# A minibinder against a HicB family antitoxin

The starting design was a 71-residue minibinder that laid its β-sheet against a strand and a helix of its target, a HicB family antitoxin from a Verrucomicrobiota toxin-antitoxin system.

Target sequence: MKPTRKQIREHARSYLKVVEWSTADGAFVGSAPPIIGQCCHGETEAQVLRQLTRIVEEWVESFLREGRPLPESTAGKSYSGKFLVRVSPEVHRKAALQAMARGESLNQFVAEAITRA

Starting binder sequence: MTLKEAVRRARKKGKLPKMIIADDIIFMVEPKDGGYLVWIYSEFGKEKIYAKSKDEALDIMLEKHEEIRAQ

Backbone model:
Amino acid sequence: MKPTRKQIREHARSYLKVVEWSTADGAFVGSAPPIIGQCCHGETEAQVLRQLTRIVEEWVESFLREGRPLPESTAGKSYSGKFLVRVSPEVHRKAALQAMARGESLNQFVAEAITRA
Amino acid sequence: MTLKEAVRRARKKGKLPKMIIADDIIFMVEPKDGGYLVWIYSEFGKEKIYAKSKDEALDIMLEKHEEIRAQ
């Protein structure tokens, strides 16, 4: 079945598009996880965003033509701030002991650790 | 459009396109040091290869396309 351009654009806009400076590449780079990783570059953010928009549309079209399920959309997704993490007993113990040593809750310690990562 | 058709058109026109997308592979080309730098993006990551000429850049695209698809 052949998707319409309207269907392709509507799906494509539901993915968060990331444009960021890469010191290693000396350029702005574009990605749109989870549908595609790093996939383009350019001298300006605008240039990369145009490329990235086109590329995401191409990937959406490919998924639809092949009957593959599209990855979950990312644009406008809300995050509650609550999530479950499963770790080894040793990692759990290490985090708990480090939090106690700092006078922090486990939640505070983990939040700080994620922020620094 | 297939990569082979895109390459054939580019040879005929004598101009490298800035970007070619084929079979979930992205090729981008920019001038560098009198030649061209070919960027290849695929599910296996990113690669950069220098080409001395437009025809060499197009040959690299064809070769890498076959290599990536064989994986």

Every structure here was predicted, and every statement about binding was inferred from those predictions without measurement.

On one side of the interface, binder M19, I21, D24 and I26 covered the target helix carrying Q51, I55 and W59. On the other, binder M28, E30, W39 and Y41 gathered around the target strand formed by C39, C40 and H41. At the edge, binder K46 and K48 made salt bridges with D25 in a target loop. Each mutant was compared with its parent sequence, meaning the best design up to that point.

## The aromatic pair on strand 3

W39->K left the binder's predicted hold on the target far looser. In the parent sequence, this strand 3 tryptophan rested against target D25 and H41 and formed a hydrogen bond with the histidine. The lysine mutant could not be placed reliably on the target. Although lysine can pair with an aspartate, a flexible charged chain was apparently no substitute for the broad indole ring.

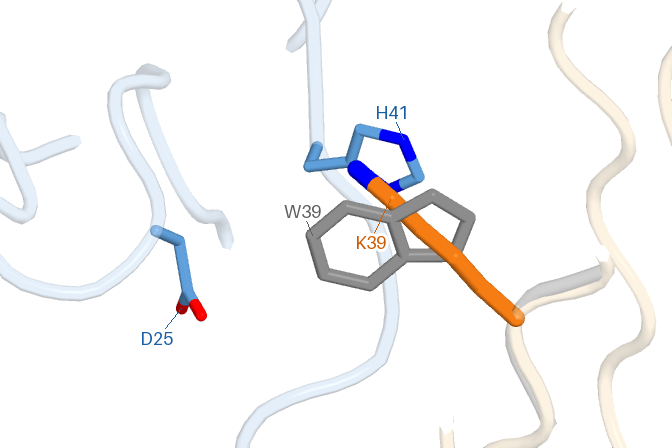
W39->K overlaid on the parent's pose, with the old side chain in gray, the new one in orange, and target D25 and H41 in blue. Throughout, dashed lines are the polar contacts of just the one model drawn; the description keeps to bonds found in a majority of the models.

The computed outcome of W39->H was a large loss of binding. Histidine retained an aromatic ring and the ability to form hydrogen bonds, yet no dependable complex emerged. Its smaller ring probably could not cover target H41 as tryptophan had.

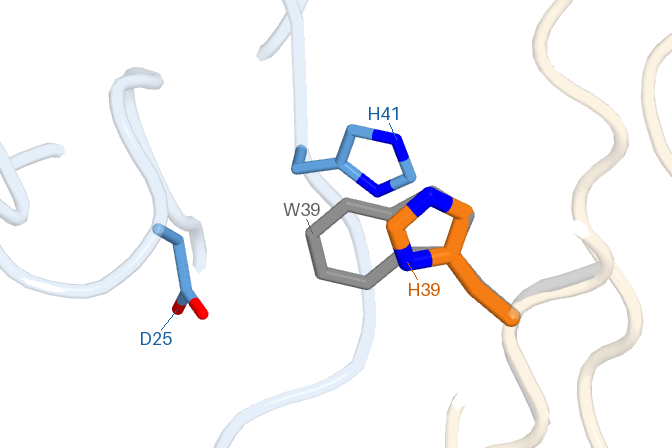
W39->H overlaid on the parent's pose, beside target D25 and H41.

For Y41->W, the prediction was, in short, much worse binding. Binder Y41, also on strand 3, had lain along target Q38, C39 and C40 while hydrogen-bonding to target H41. With tryptophan there, the binding mode became uncertain. The larger ring system may have been too bulky, and it lacked tyrosine's hydroxyl group.

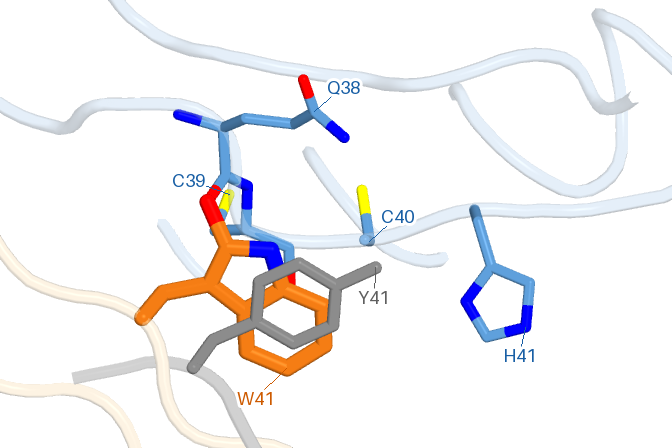
Y41->W with target Q38, C39, C40 and H41.

The Y41->Q mutant was expected to bind far more weakly than the parent sequence. It had no well-defined position on the target. Glutamine can donate and accept hydrogen bonds, so the result suggested that polarity alone could not replace a ring lying along the target strand.

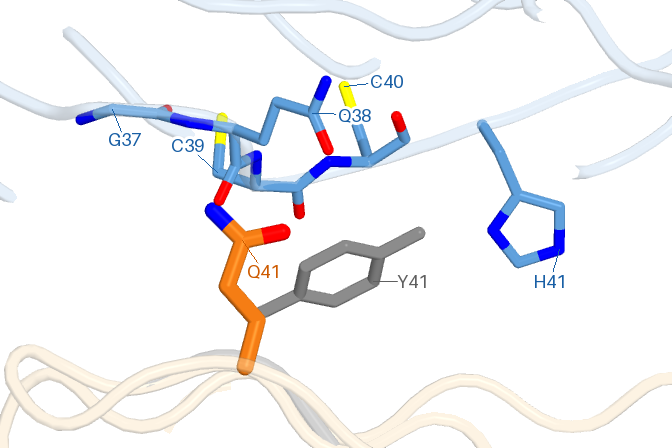
Y41->Q superimposed on the parent's pose, with target G37, Q38, C39, C40 and H41.

W39->Q was judged likely to weaken binding greatly. The amide offered an NH donor, as the indole had, but much less surface to set against target D25 and H41. No trustworthy arrangement was found, so lost packing was a plausible cause that could not be inspected directly.

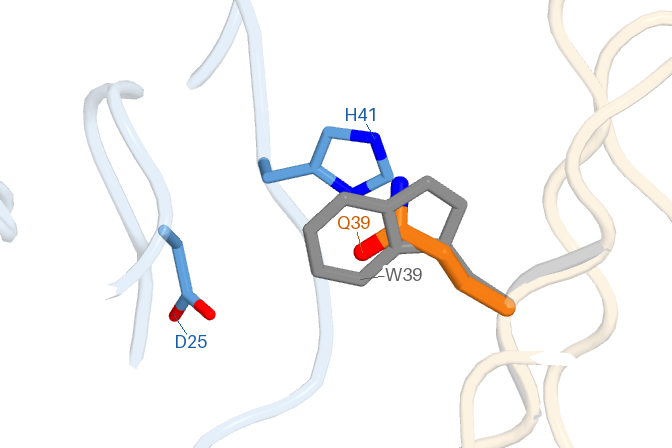
W39->Q superimposed on the parent's pose, near target D25 and H41.

Y41->V made the modelled grip on the target much looser. Valine is hydrophobic and well suited to a β-strand, but the mutant had no convincing bound orientation. Such a short side chain presumably could not span target Q38 to C40, and it had no polar group to offer target H41.

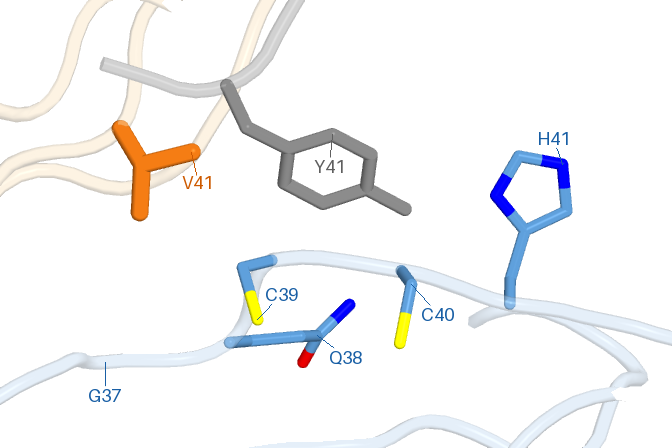
Y41->V facing target G37, Q38, C39, C40 and H41.

## The surroundings of target D25 and H41

The predicted result of K48->E was a severe loss of binding. Binder K48, on strand 4, had formed a salt bridge with target D25, and reversing its charge left the docking unresolved. A carboxylate there would be expected to repel the aspartate, a penalty beyond simply giving up the salt bridge.

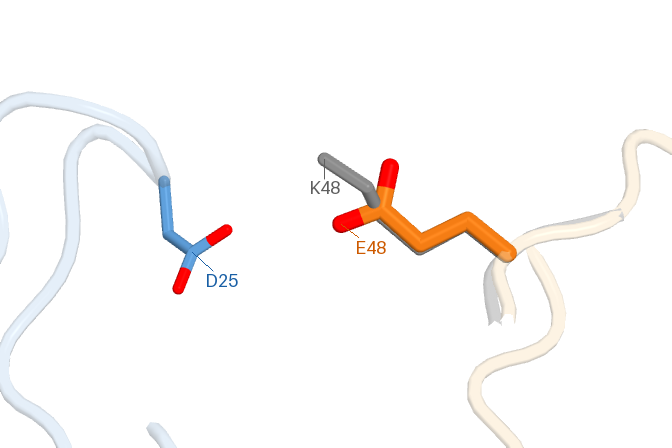
K48->E laid onto the parent's pose, opposite target D25.

In brief, M28->E was predicted to bind far worse. The methionine on binder strand 2 had nestled against target C40 and H41, whereas the glutamate mutant gave no reliable complex. The likely difficulty was that a charged group, which is costly to remove from water, had taken the place of a nonpolar packing surface.

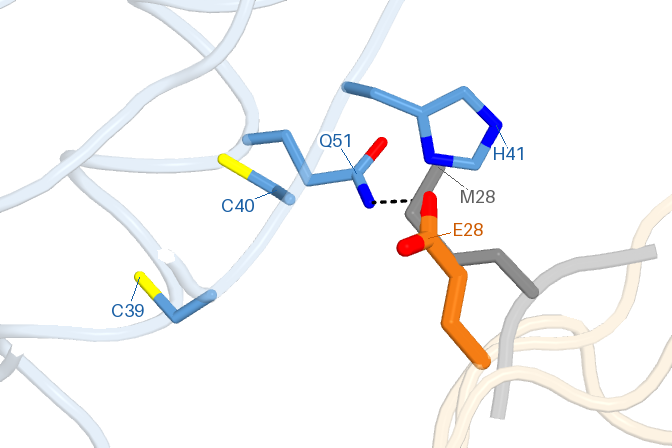
M28->E with target C39, C40, H41 and Q51.

For the W39->N mutant, the expectation was much weaker binding than that of the parent sequence. Its placement on the target was doubtful. Like lysine, histidine and glutamine, asparagine is smaller and more polar than tryptophan, which supported the inference that the site beside target H41 called for a large, flat side chain.

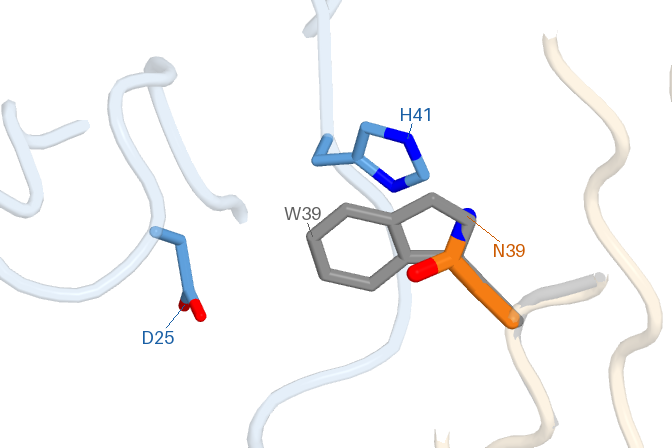
W39->N laid onto the parent's pose, next to target D25 and H41.

## Across strands 2 and 3

I26->V was predicted to strengthen binding. On binder strand 2, isoleucine had touched target C39, I55 and W59. Valine, shorter by one carbon, kept I55 and W59 but no longer reached C39. Elsewhere, binder M19 gained contact with target R54, and binder I21 with target R54 and I55, while the salt bridge from binder K48 to target D25 disappeared.

The smaller side chain may have let strand 1 settle closer to the target helix. The K48 salt bridge also appeared dispensable, which favored repulsion as the explanation for K48->E. V26 was carried forward into the parent sequence.

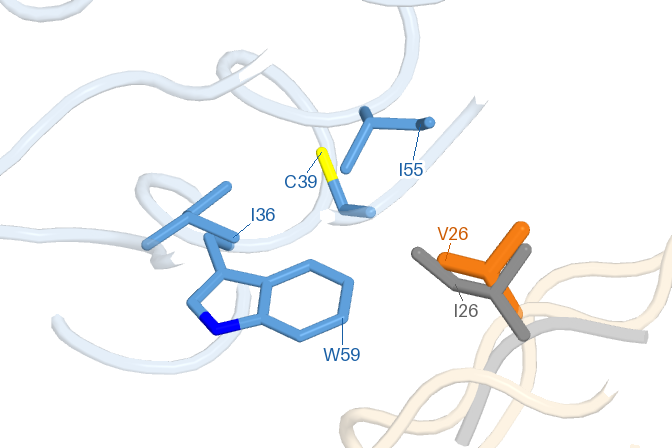
I26->V among target I36, C39, I55 and W59.

Y41->L left the computed hold far looser than that of the new parent sequence. The binder's tyrosine had been packed along target Q38, C39, C40 and H41, still hydrogen-bonded to the last. Leucine yielded no credible bound structure. Together with the tryptophan, glutamine and valine mutants, this suggested a need for tyrosine's particular combination of ring shape and polar tip.

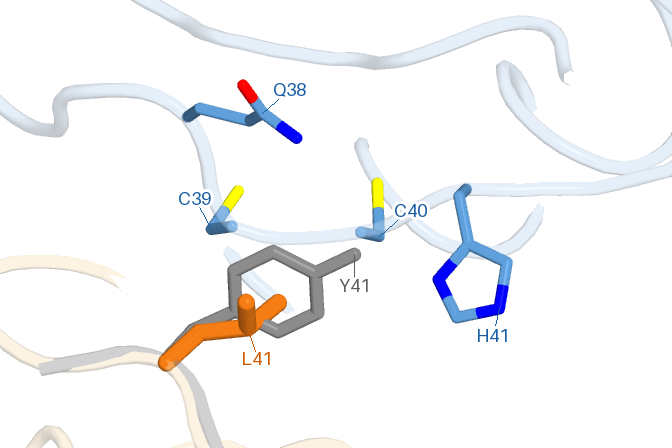
Y41->L overlaid on the parent's pose, with target Q38, C39, C40 and H41.

The modelled outcome of E30->K was a gain in binding. Glutamate on binder strand 2 had hydrogen-bonded to target H41, whereas lysine formed a salt bridge with E43 in a target loop. Binder W39 meanwhile lost its contact with target D25. A positive charge probably suited the neighborhood of target E43 better than a negative one, and K30 joined V26 in the parent sequence.

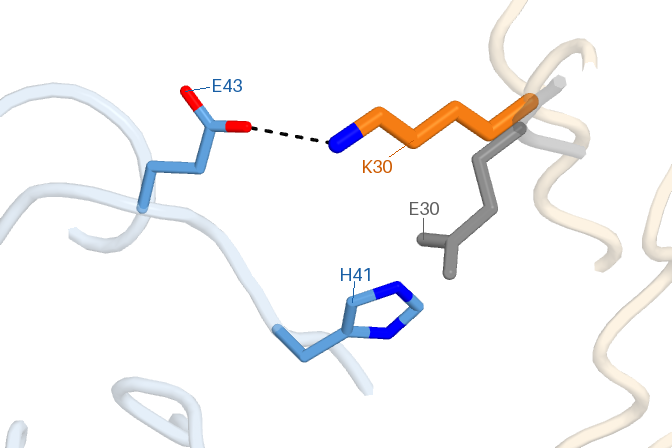
E30->K with target H41 and E43.

For W39->Q, now made in this parent sequence, the forecast was again much worse binding. By this stage the binder's tryptophan simply leaned on target H41, without the hydrogen bond or the contact with target D25. Even so, glutamine left the complex poorly defined, pointing to packing on the histidine as a main contribution of the indole.

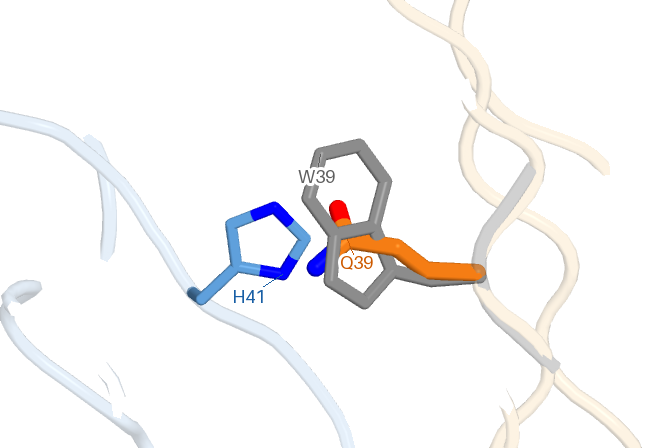
W39->Q superimposed on the parent's pose, beside target H41.

The K30->M mutant was expected to bind more weakly than the parent sequence. Methionine could not make the salt bridge to target E43 and only grazed target H41. Binder Y41 lost its packing against that histidine, and binder D24 came near the like-charged target E66, although binder W39 regained contact with target D25. Since methionine resembles lysine in length, the missing charge was a reasonable explanation, but the other shifts may have contributed.

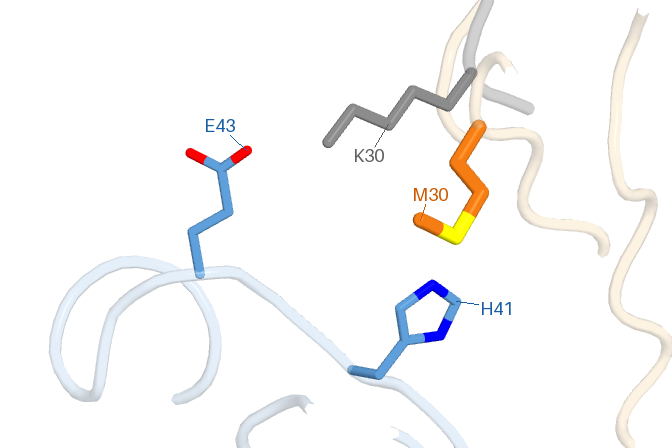
K30->M with target H41 and E43.

## The loop region facing the target helix

D24->M was predicted to strengthen binding greatly. In the parent sequence, this binder loop aspartate touched target W59, hydrogen-bonded to target S62 and formed a salt bridge with target R68. Methionine gave up those polar interactions and lay against W59, S62 and F63 of the target helix. The salt bridge between binder K30 and target E43 was lost as well.

Target W59 and F63 presented an aromatic surface, to which a flexible, nonpolar side chain could readily adapt. Covering it was apparently worth more than the lost polar bonds, which must compete with water. M24 was carried forward with V26 and K30.

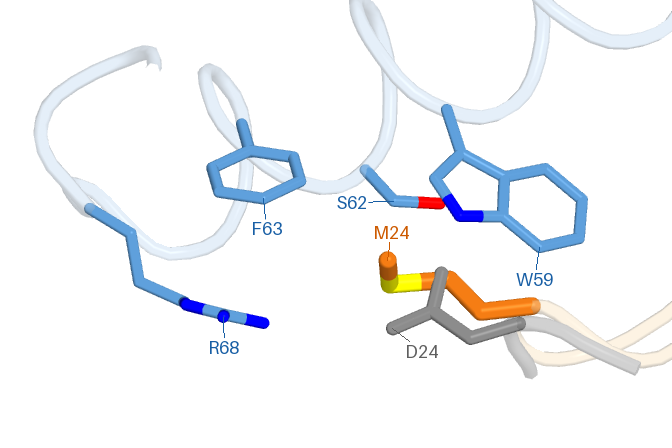
D24->M with target W59, S62, F63 and R68.

I25->V left the predicted hold about as it was. Both isoleucine and valine at this position on binder strand 2 merely brushed target W59. Neighboring side chains in a strand point to opposite faces, so with binder V26 directed at the target, residue 25 probably had little part in the interface. The parent sequence kept I25.

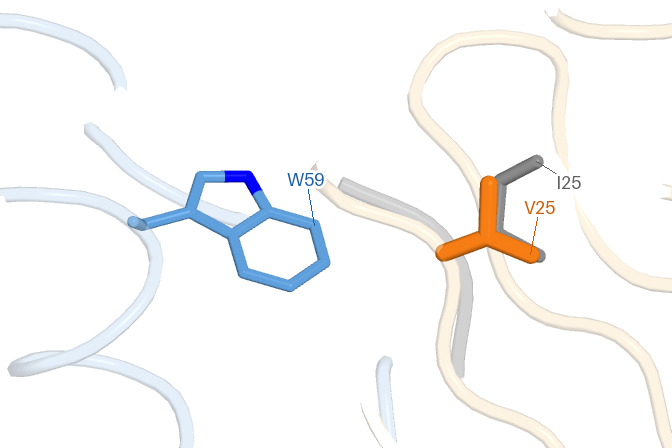
I25->V near target W59.

## Strand 2 opposite target C40 and H41

The computed outcome of M28->S was a large loss of binding. Where methionine had pressed against target C40 and H41, serine scarcely reached the histidine, and binder Y41 also lost its packing there. Binder W39 and K48 recovered their contacts with target D25, evidently without making up the difference. As with glutamate, a polar side chain seemed unable to supply the nonpolar bulk needed here, and M28 was retained.

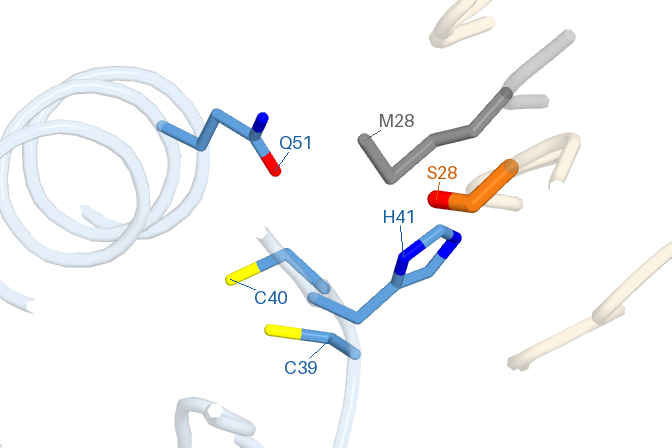
M28->S with target C39, C40, H41 and Q51.

## The interface as a whole

The best design overall was D24->M/I26->V/E30->K. It was predicted to bind far better than the starting design, and its interface was modelled with confidence.

Final binder sequence: MTLKEAVRRARKKGKLPKMIIADMIVFMVKPKDGGYLVWIYSEFGKEKIYAKSKDEALDIMLEKHEEIRAQ

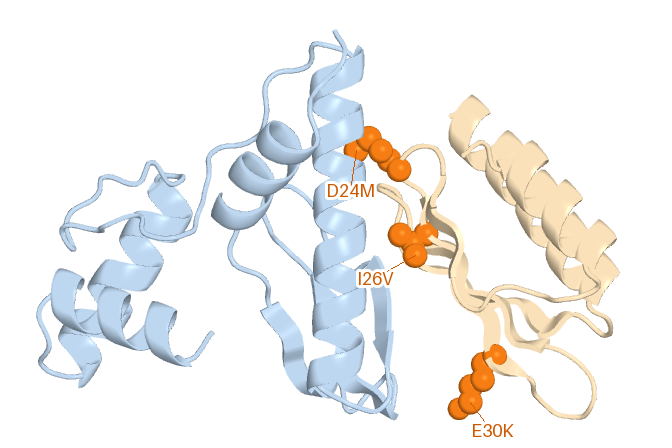
The whole final complex, with the target in pale blue, the binder in pale orange and the side chains that differ from the start as orange spheres.

Against the target strand, the predictions favored tryptophan at binder position 39 to cover target H41, tyrosine at 41 to lie along target Q38 to H41 and hydrogen-bond to the histidine, and methionine at 28 to meet target C40 and H41. Every replacement tried at these positions carried a large predicted cost, including exchanges of one aromatic ring for another.

Against the target helix, they favored nonpolar side chains of suitable size. Methionine at binder position 24 reached target W59 and F63, and valine suited position 26, beside target I55 and W59, better than isoleucine. Binder M19 and I21 completed this surface along target Q51, R54, I55 and E58, although neither was varied.

Near the target's acidic loops, the predictions preferred lysine to glutamate at binder positions 30 and 48, even though neither lysine kept its salt bridge in the final model. Binder K46, also never varied, remained paired with target D25. The choices to avoid, as far as these predictions went, were negative charge near target D25 or E43, an aspartate facing the aromatic patch on the helix, and smaller or more polar side chains in the cluster packed around target H41.